# Substitutions in a nanobody directed at a Mur ligase C-terminal domain

The nanobody covers a surface of mixed chemistry on the target, a Mur ligase C-terminal domain-containing protein from unclassified Planctomycetota. The site spans helices, strands and connecting loops, where hydrophobic side chains lie among charged residues and exposed backbone groups.

Target sequence: MIVLDYAHTVDSMRSLKHALFENFKFNRLILILGFSQDKDLDNILKEVATVGDSIIVTRSKNPRAALPEDLCQRIEKLCYKQPVIFDNTLDAVIEAKRIATKNDLICITGSAYVAGEAMQVLKAI

Starting nanobody: EVQLQASGGGLVQAGGSLRLSCAASGSDFIDYSMAWYRQSPGKERELVAKSIGDFTKYADSVKGRFTISNDAAKNTVDLQMNSLKPEDTAVYYCNAWAAPPGSSRSYPDEVWGQGTQVTVSS

Backbone model:
Amino acid sequence: MIVLDYAHTVDSMRSLKHALFENFKFNRLILILGFSQDKDLDNILKEVATVGDSIIVTRSKNPRAALPEDLCQRIEKLCYKQPVIFDNTLDAVIEAKRIATKNDLICITGSAYVAGEAMQVLKAI
Amino acid sequence: EVQLQASGGGLVQAGGSLRLSCAASGSDFIDYSMAWYRQSPGKERELVAKSIGDFTKYADSVKGRFTISNDAAKNTVDLQMNSLKPEDTAVYYCNAWAAPPGSSRSYPDEVWGQGTQVTVSS
């Protein structure tokens, strides 16, 4: 099961997190995260990254996308988890599908640009 | 290398209680999540309870009766099982996702403990 979402604020990310746990049956949550650099990244990441069993950080082609390396450093510092980095949405989606089992939920979130690119990748494959 | 040791199983009458314990040991590690699964004869192994971040997740069949909890002092994750029913009879397995510290950009590994039998009689 793959969920695409546009959450990019603390409140919307909190709502997304609760909806995932309430409305979906899964054993493991795989997160693909990409954000714009002008967001409140520390508070957003603390809200969502702590519940990821596997975390992939990536970026869209948008020029304002936060660097995946910066997202990784924030998650390590704030959440004590070690994400895997992919420099583009295509490779991130392929990797998440590769590691996922039938009992896993993949959630792609953080910006409309990452979600939109992921939708195009999923249609093509 | 993380090793998990499950204990606390046994035979109990319906309506009774048991407390399962899962002790994690080994080299330093980052613990992403810990969980309890169970497997009844002829059925697939199913998630019973999971602890991740500040969230817990329970199977619908055990909500309100089972509680997962951590004891950081003992490095254990416990499953308190109350109001036990014959359909709770299964082998219970503890499970963790964990990674070595300082290992940048690697996925956590899944670790399983040995099963402990829980039998609930009518």

All structures and binding outcomes described here come from computation, and none has been measured. Residues are numbered sequentially along each chain, without an antibody numbering scheme. Each variant carries a substitution in the nanobody and is compared with its parent, the best design up to that point.

## p.Phe55Leu

In CDR2 of the starting design, Phe55 packs against target Lys17, His18, Phe21 and Val51. Replacing it with leucine decreases predicted affinity, and the parent is retained. The variant has no reliable pose. Leucine is still hydrophobic, so its shorter, branched shape may be what fits this patch poorly.

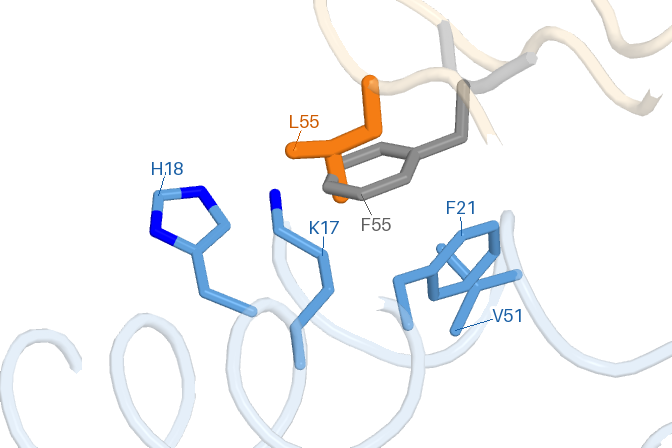
The p.Phe55Leu substitution, with the old side chain in gray, the new one in orange, and target Lys17, His18, Phe21 and Val51 in blue. Only one of the repeated predictions is pictured each time, with dashes for its possible hydrogen bonds; the text counts only contacts that most of the models share.

## p.Gly53Gln

Gly53, also in CDR2, only grazes target Thr50. With glutamine here the design ranks far lower and is set aside. Its placement on the target is uncertain. Glycine may allow a close approach or a backbone turn that a residue with a side chain cannot.

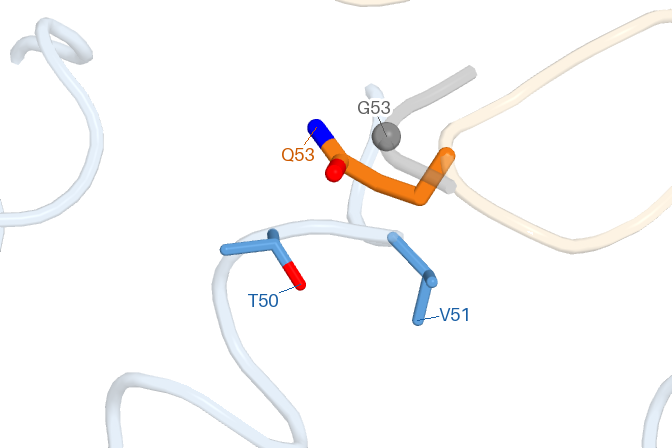
The p.Gly53Gln substitution near target Thr50 and Val51.

## p.Tyr32Phe

Tyr32 in CDR1 packs on target Lys81 and hydrogen-bonds to the backbone of target Gln82. Phenylalanine keeps the ring and removes the hydroxyl. Predicted affinity decreases, so tyrosine stays. No dependable pose emerges, but loss of the hydroxyl's hydrogen bond is a plausible cause.

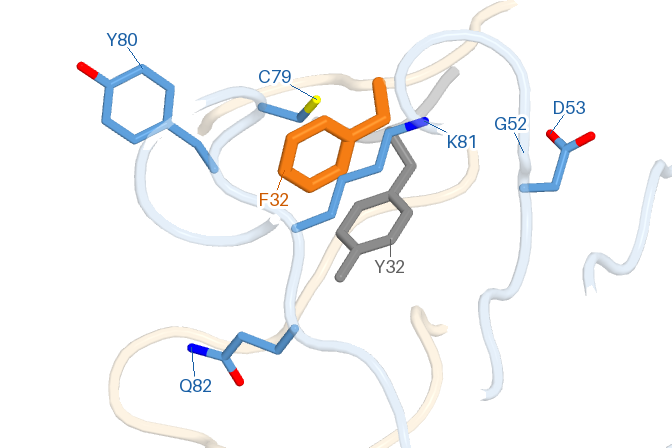
The p.Tyr32Phe substitution among target Asp53, Tyr80, Lys81 and Gln82.

## p.Pro108Ala

Pro108 in CDR3 makes only marginal contact with target Asp53 and Ser54. The alanine variant ranks far below the parent and is dropped. It cannot be placed with confidence. Such light contacts hardly explain the loss, which may instead reflect proline's role in restraining the loop.

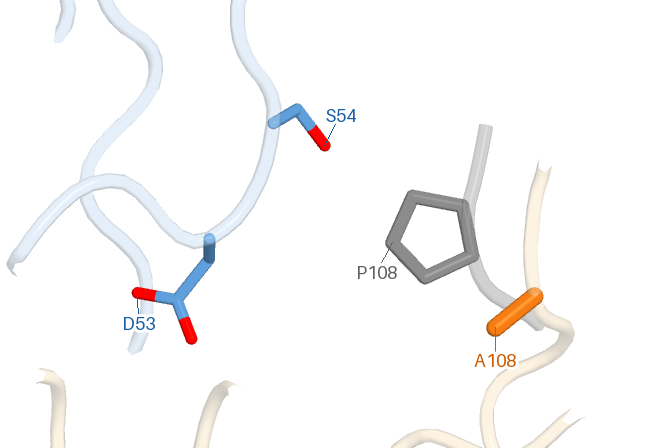
The p.Pro108Ala variant laid onto the earlier design's pose, beside target Asp53 and Ser54.

## p.Lys57Phe

Lys57 in CDR2 hydrogen-bonds to the backbone of target Phe21 and Phe24 and packs on target Phe26. Introducing phenylalanine sharply decreases predicted affinity, and the parent stands. The binding geometry is unresolved. Although the neighbors are aromatic, a broad, rigid ring may not fit where a slender, flexible chain does.

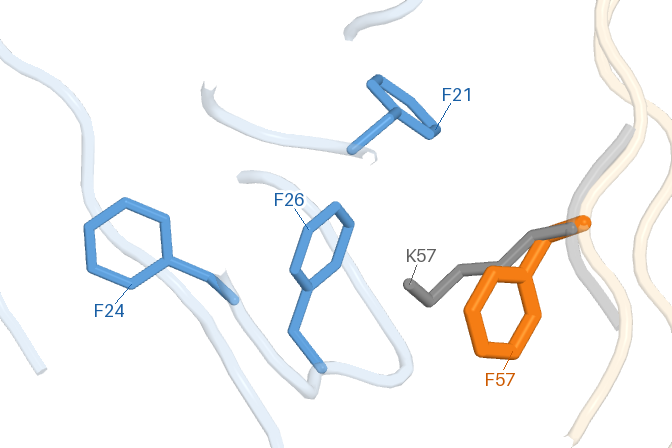
The p.Lys57Phe variant laid onto the earlier design's pose, with target Phe21, Phe24 and Phe26.

## p.Gly53Asn

Asparagine, an amide shorter than glutamine, replaces the CDR2 glycine that brushes target Thr50. This variant also ranks far lower and is discarded. Again there is no trustworthy pose. The similar result with both amides suggests little room for a side chain here.

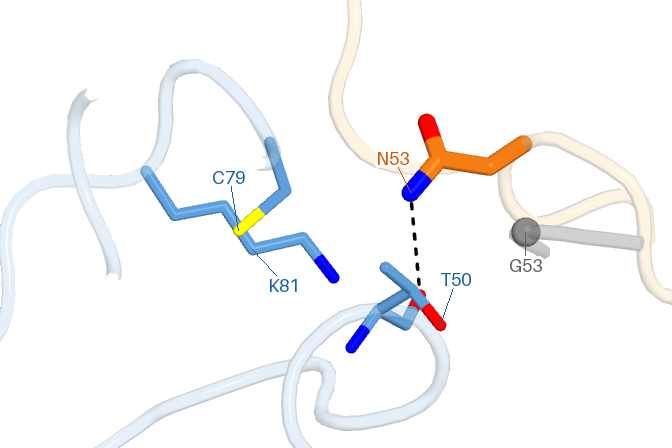
The p.Gly53Asn substitution near target Thr50, Cys79 and Lys81.

## p.Ser104Arg

Ser104 in CDR3 lies in light contact with target Glu76 and Gln82. With arginine in its place, predicted affinity increases, and this variant becomes the parent. Arg104 forms a salt bridge with target Glu69. Its long, positively charged side chain probably helps by reaching acidic groups that serine cannot pair with.

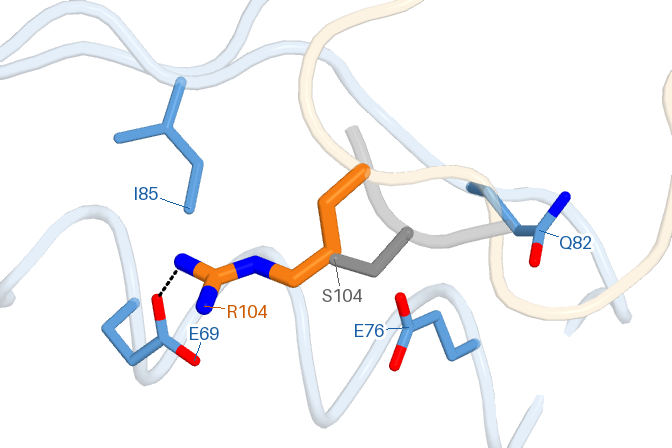
The p.Ser104Arg substitution with target Glu69, Glu76, Gln82 and Ile85.

## p.Ser33Arg

Ser33 in CDR1 hydrogen-bonds to target Asp53. Exchanging it for arginine gives a design that ranks far below the new parent, so serine is kept. The modelled complex is too uncertain to assign contacts. Arginine could in principle pair with the aspartate, but it is probably too long for the space.

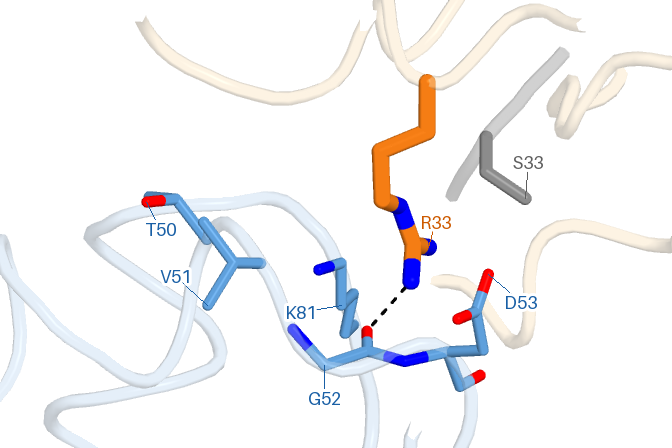
The p.Ser33Arg substitution among target Thr50, Val51, Gly52, Asp53 and Lys81.

## p.Ser33Leu

The same serine, hydrogen-bonded to target Asp53, is changed to leucine. Predicted affinity decreases steeply and the change is rejected. No convincing pose is found. Leucine adds bulk and offers the carboxylate no side-chain hydrogen bond, and either could be costly.

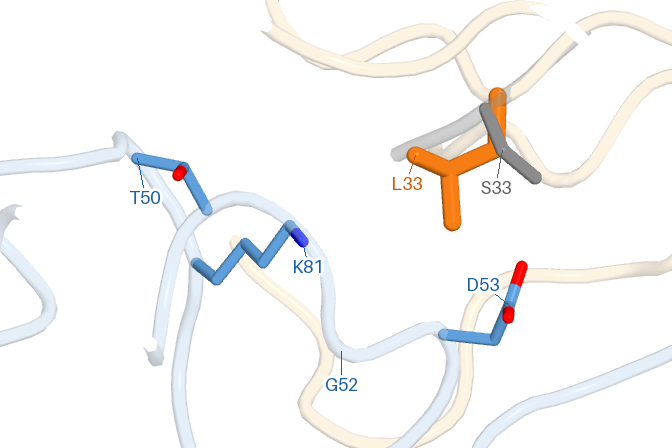
The p.Ser33Leu substitution beside target Thr50, Gly52, Asp53 and Lys81.

## p.Pro108His

Histidine replaces Pro108, which skims target Asp53 and Ser54 from CDR3. The variant ranks far lower, leaving the parent in place. Its pose is unreliable. Since both a small residue and a larger polar one fare badly, the likeliest common cause is loss of proline's backbone constraint.

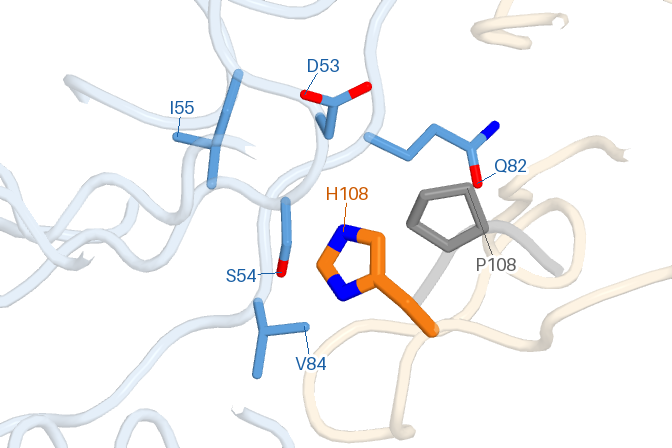
The p.Pro108His substitution near target Asp53, Ser54, Ile55, Gln82 and Val84.

## p.Ser106Asn

Ser106 in CDR3 has only glancing contact with target Gln82 and Val84. Asparagine leaves predicted affinity essentially unchanged and is not carried forward. Asn106 just brushes target Val84, which suggests that neither small polar residue contributes much at this position.

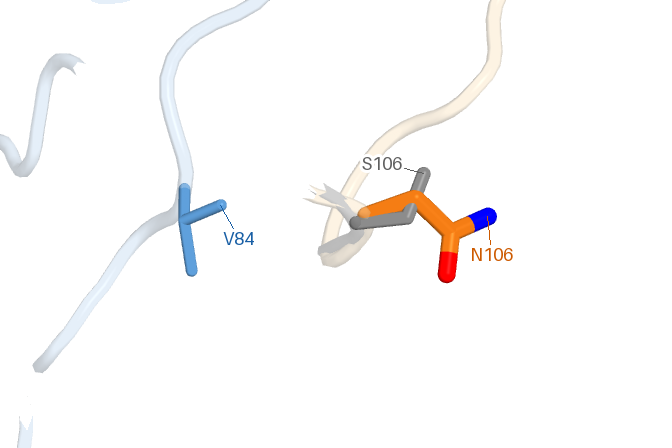
The p.Ser106Asn substitution beside target Val84.

## p.Ser33Tyr

Tyrosine puts a hydroxyl on a large ring in place of Ser33, the CDR1 partner of target Asp53. The design ranks far lower and is not kept. It lacks a well-defined pose. Charged, aliphatic and aromatic replacements have now all fared badly, pointing to size as the shared problem.

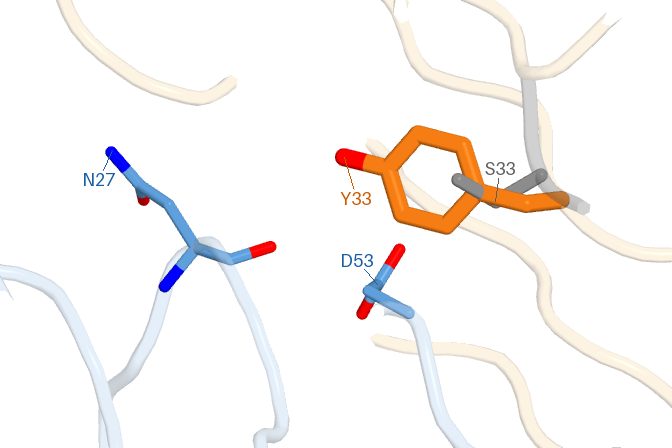
The p.Ser33Tyr variant laid onto the earlier design's pose, with target Asn27 and Asp53.

## p.Tyr32Phe on the Arg104 parent

In the current parent, Tyr32 packs on target Asp53 and Lys81 and hydrogen-bonds to the backbone of target Gln82. On this background, phenylalanine causes a large decrease in predicted affinity, and tyrosine is again retained.

Phe32 makes no persistent contact with the target. Nanobody Ile52 also loses its packing on target Gly52, and nanobody Gly102 loses its backbone hydrogen bond to target Gln82. The hydroxyl therefore seems to anchor the ring and help seat the neighboring loops.

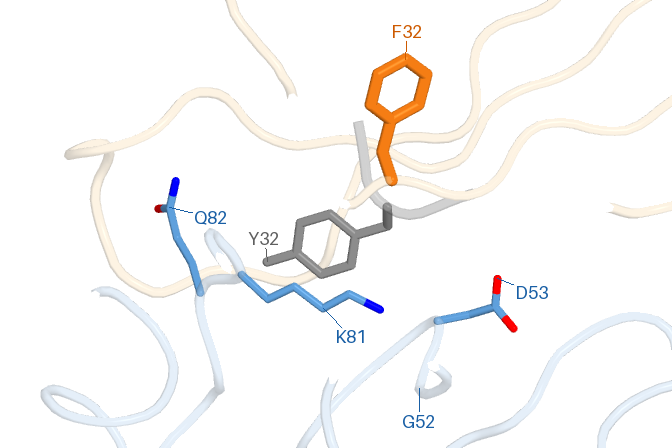
The p.Tyr32Phe substitution with target Gly52, Asp53, Lys81 and Gln82.

## p.Tyr107Phe

Tyr107 in CDR3 packs on target Ile56, Val84, Glu95 and Ile99, and also hydrogen-bonds to that glutamate. The phenylalanine variant ranks higher and becomes the parent, carrying Arg104 with it.

Phe107 gives up the hydrogen bond, keeps the packing and adds contact with target Ser54. This patch is largely aliphatic, so a plain ring may settle into it better and avoid the cost of stripping water from a hydroxyl. The same chemical change thus has opposite effects at nanobody positions 32 and 107.

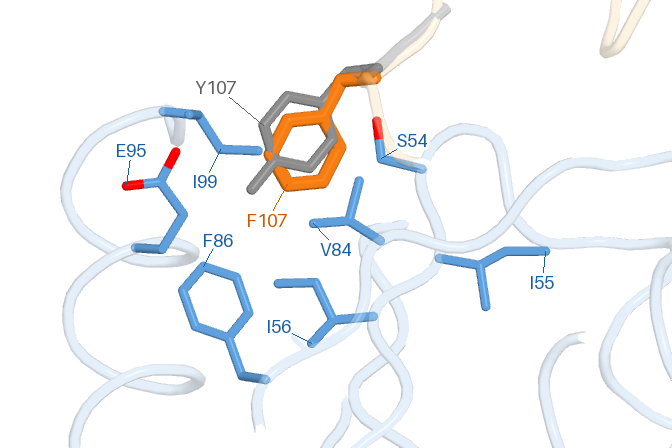
The p.Tyr107Phe substitution among target Ser54, Ile56, Val84, Glu95 and Ile99.

## p.Lys50Arg

Lys50 in CDR2 hydrogen-bonds to the backbone of target Asn27 and forms a salt bridge with target Asp53. Arginine preserves the positive charge. Predicted affinity decreases greatly, and lysine stays.

Arg50 keeps both interactions and also packs on target Asn27, while nanobody Tyr32 loses its packing on target Asp53. The larger guanidinium group may disturb the arrangement around the aspartate, although the contacts do not fully explain so large a drop.

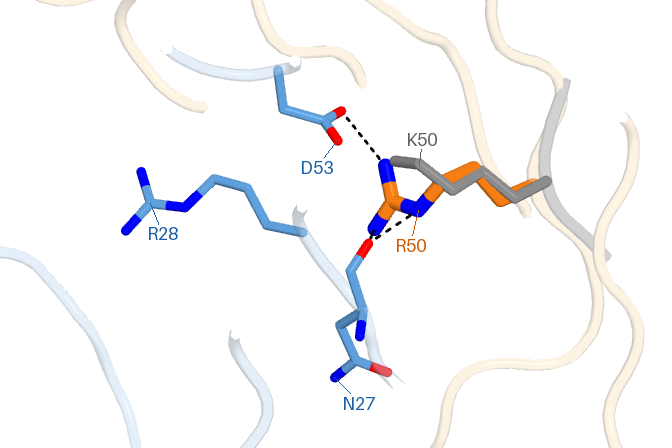
The p.Lys50Arg substitution with target Asn27, Arg28 and Asp53.

## p.Phe55Met

Methionine replaces the CDR2 phenylalanine that rests on target Lys17, His18, Phe21 and Val51. Predicted affinity increases, and the variant takes over as parent.

Met55 packs on the same residues, so the contacts alone do not explain the gain. Taken with the leucine result, it suggests that an aromatic ring is unnecessary but shape matters: a long, unbranched chain may adapt to this surface better than a rigid ring or a short fork.

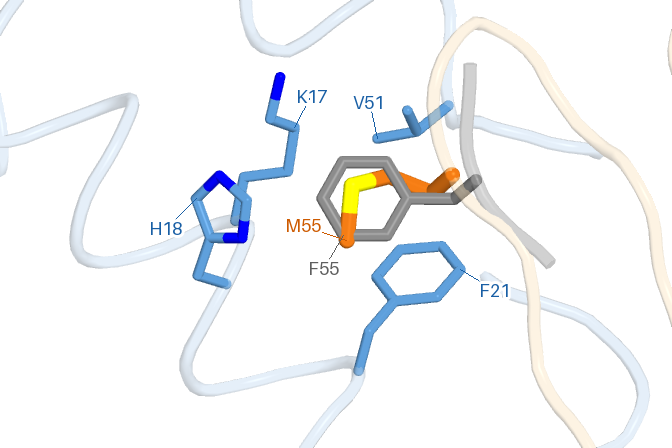
The p.Phe55Met substitution against target Lys17, His18, Phe21 and Val51.

## p.Lys57Met

In this parent, Lys57 hydrogen-bonds to the backbone of target Phe21 and Phe24 and packs on target Phe21, Lys25 and Phe26. With methionine the design ranks about the same, so the parent is kept.

Met57 retains only the packing on target Phe26, and nanobody Lys63 now lies near the like charge of target Lys25. The hydrogen bonds appear dispensable. The earlier loss with phenylalanine is therefore more likely a matter of shape than of charge.

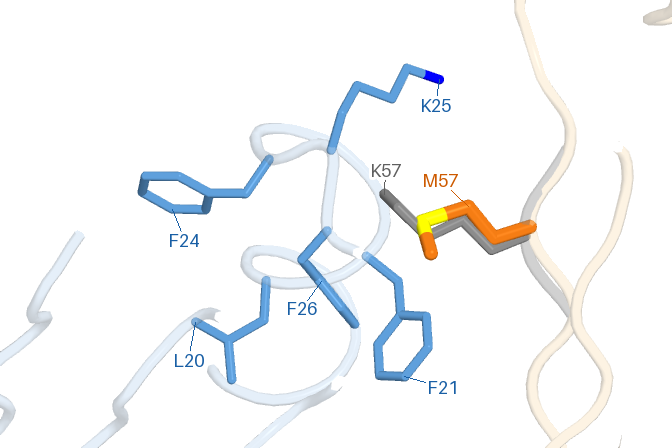
The p.Lys57Met substitution near target Leu20, Phe21, Phe24, Lys25 and Phe26.

## p.Arg105Lys

Arg105 in CDR3, which packs on target Ile85 in the starting design, only grazes target Val84 in this parent. The lysine variant ranks far lower and is not adopted.

The backbones of nanobody Lys105 and Arg104 now hydrogen-bond to target Gln82. Nanobody Ile30 loses its packing on that glutamine, while nanobody Tyr32 leaves target Asp53 and moves its hydrogen bond from the backbone of target Gln82 to that of target Tyr80. Arginine may help hold CDR3 in a shape compatible with the original CDR1 contacts, which the new bonds apparently do not make up for.

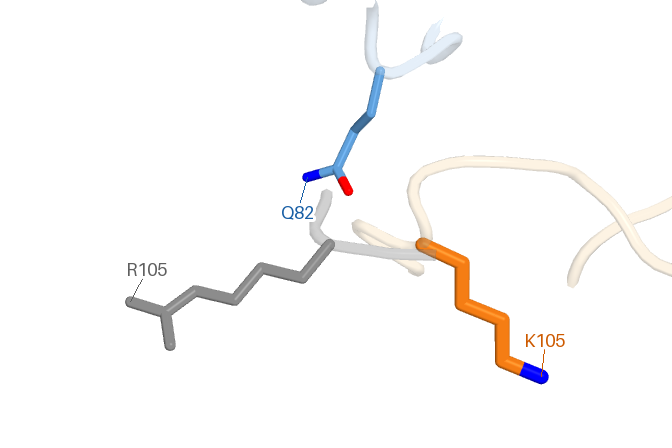
The p.Arg105Lys substitution near target Gln82, with the old binder laid onto the new pose.

## The final design and what the target favors

The best design is p.Phe55Met + p.Ser104Arg + p.Tyr107Phe. It ranks far higher than the starting nanobody, and its interface is predicted with confidence.

Final nanobody: EVQLQASGGGLVQAGGSLRLSCAASGSDFIDYSMAWYRQSPGKERELVAKSIGDMTKYADSVKGRFTISNDAAKNTVDLQMNSLKPEDTAVYYCNAWAAPPGSRRSFPDEVWGQGTQVTVSS

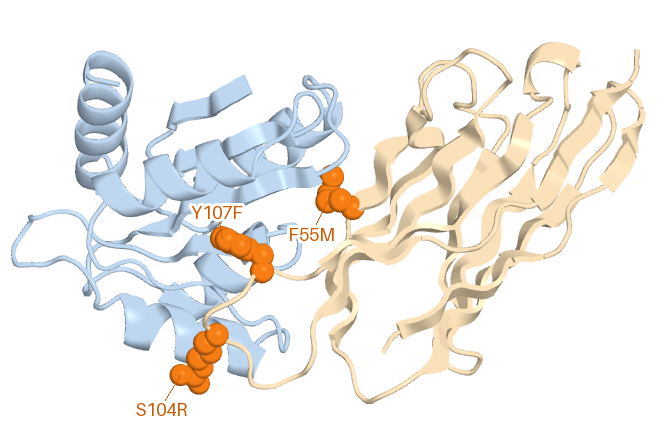
The whole final complex, with the target in pale blue, the nanobody in pale orange, and side chains that differ from the start as orange spheres.

The predictions favor a closely fitted polar center around target Asp53 and Gln82. The aspartate is met by nanobody Ser33 and Lys50, and the glutamine by the hydroxyl of nanobody Tyr32 and the CDR3 backbone. Nearby, nanobody Gly53 makes a backbone hydrogen bond with target Thr50. Nanobody Ile30, Ile52 and Trp97 and framework residues Tyr37, Glu44 and Leu47 add contacts whose importance is untested.

Around this center, the predictions favor nonpolar side chains of the appropriate shape: flexible methionine at nanobody position 55 against target Phe21 and Val51, and a ring without a hydroxyl at position 107 against target Ile56, Val84 and Ile99. Nanobody position 57 accepts a slender chain, charged or neutral. A long cation suits position 104, although its acidic partner is not fixed, being target Glu69 when arginine is introduced and target Glu76 in the final design.

On the nanobody, the predictions argue against added bulk at positions 33 and 53, leucine at 55, phenylalanine at 57, and loss of the Tyr32 hydroxyl. They also favor keeping Lys50, Arg105 and Pro108, where neither a conserved charge nor sparse contact with the target makes a substitution safe.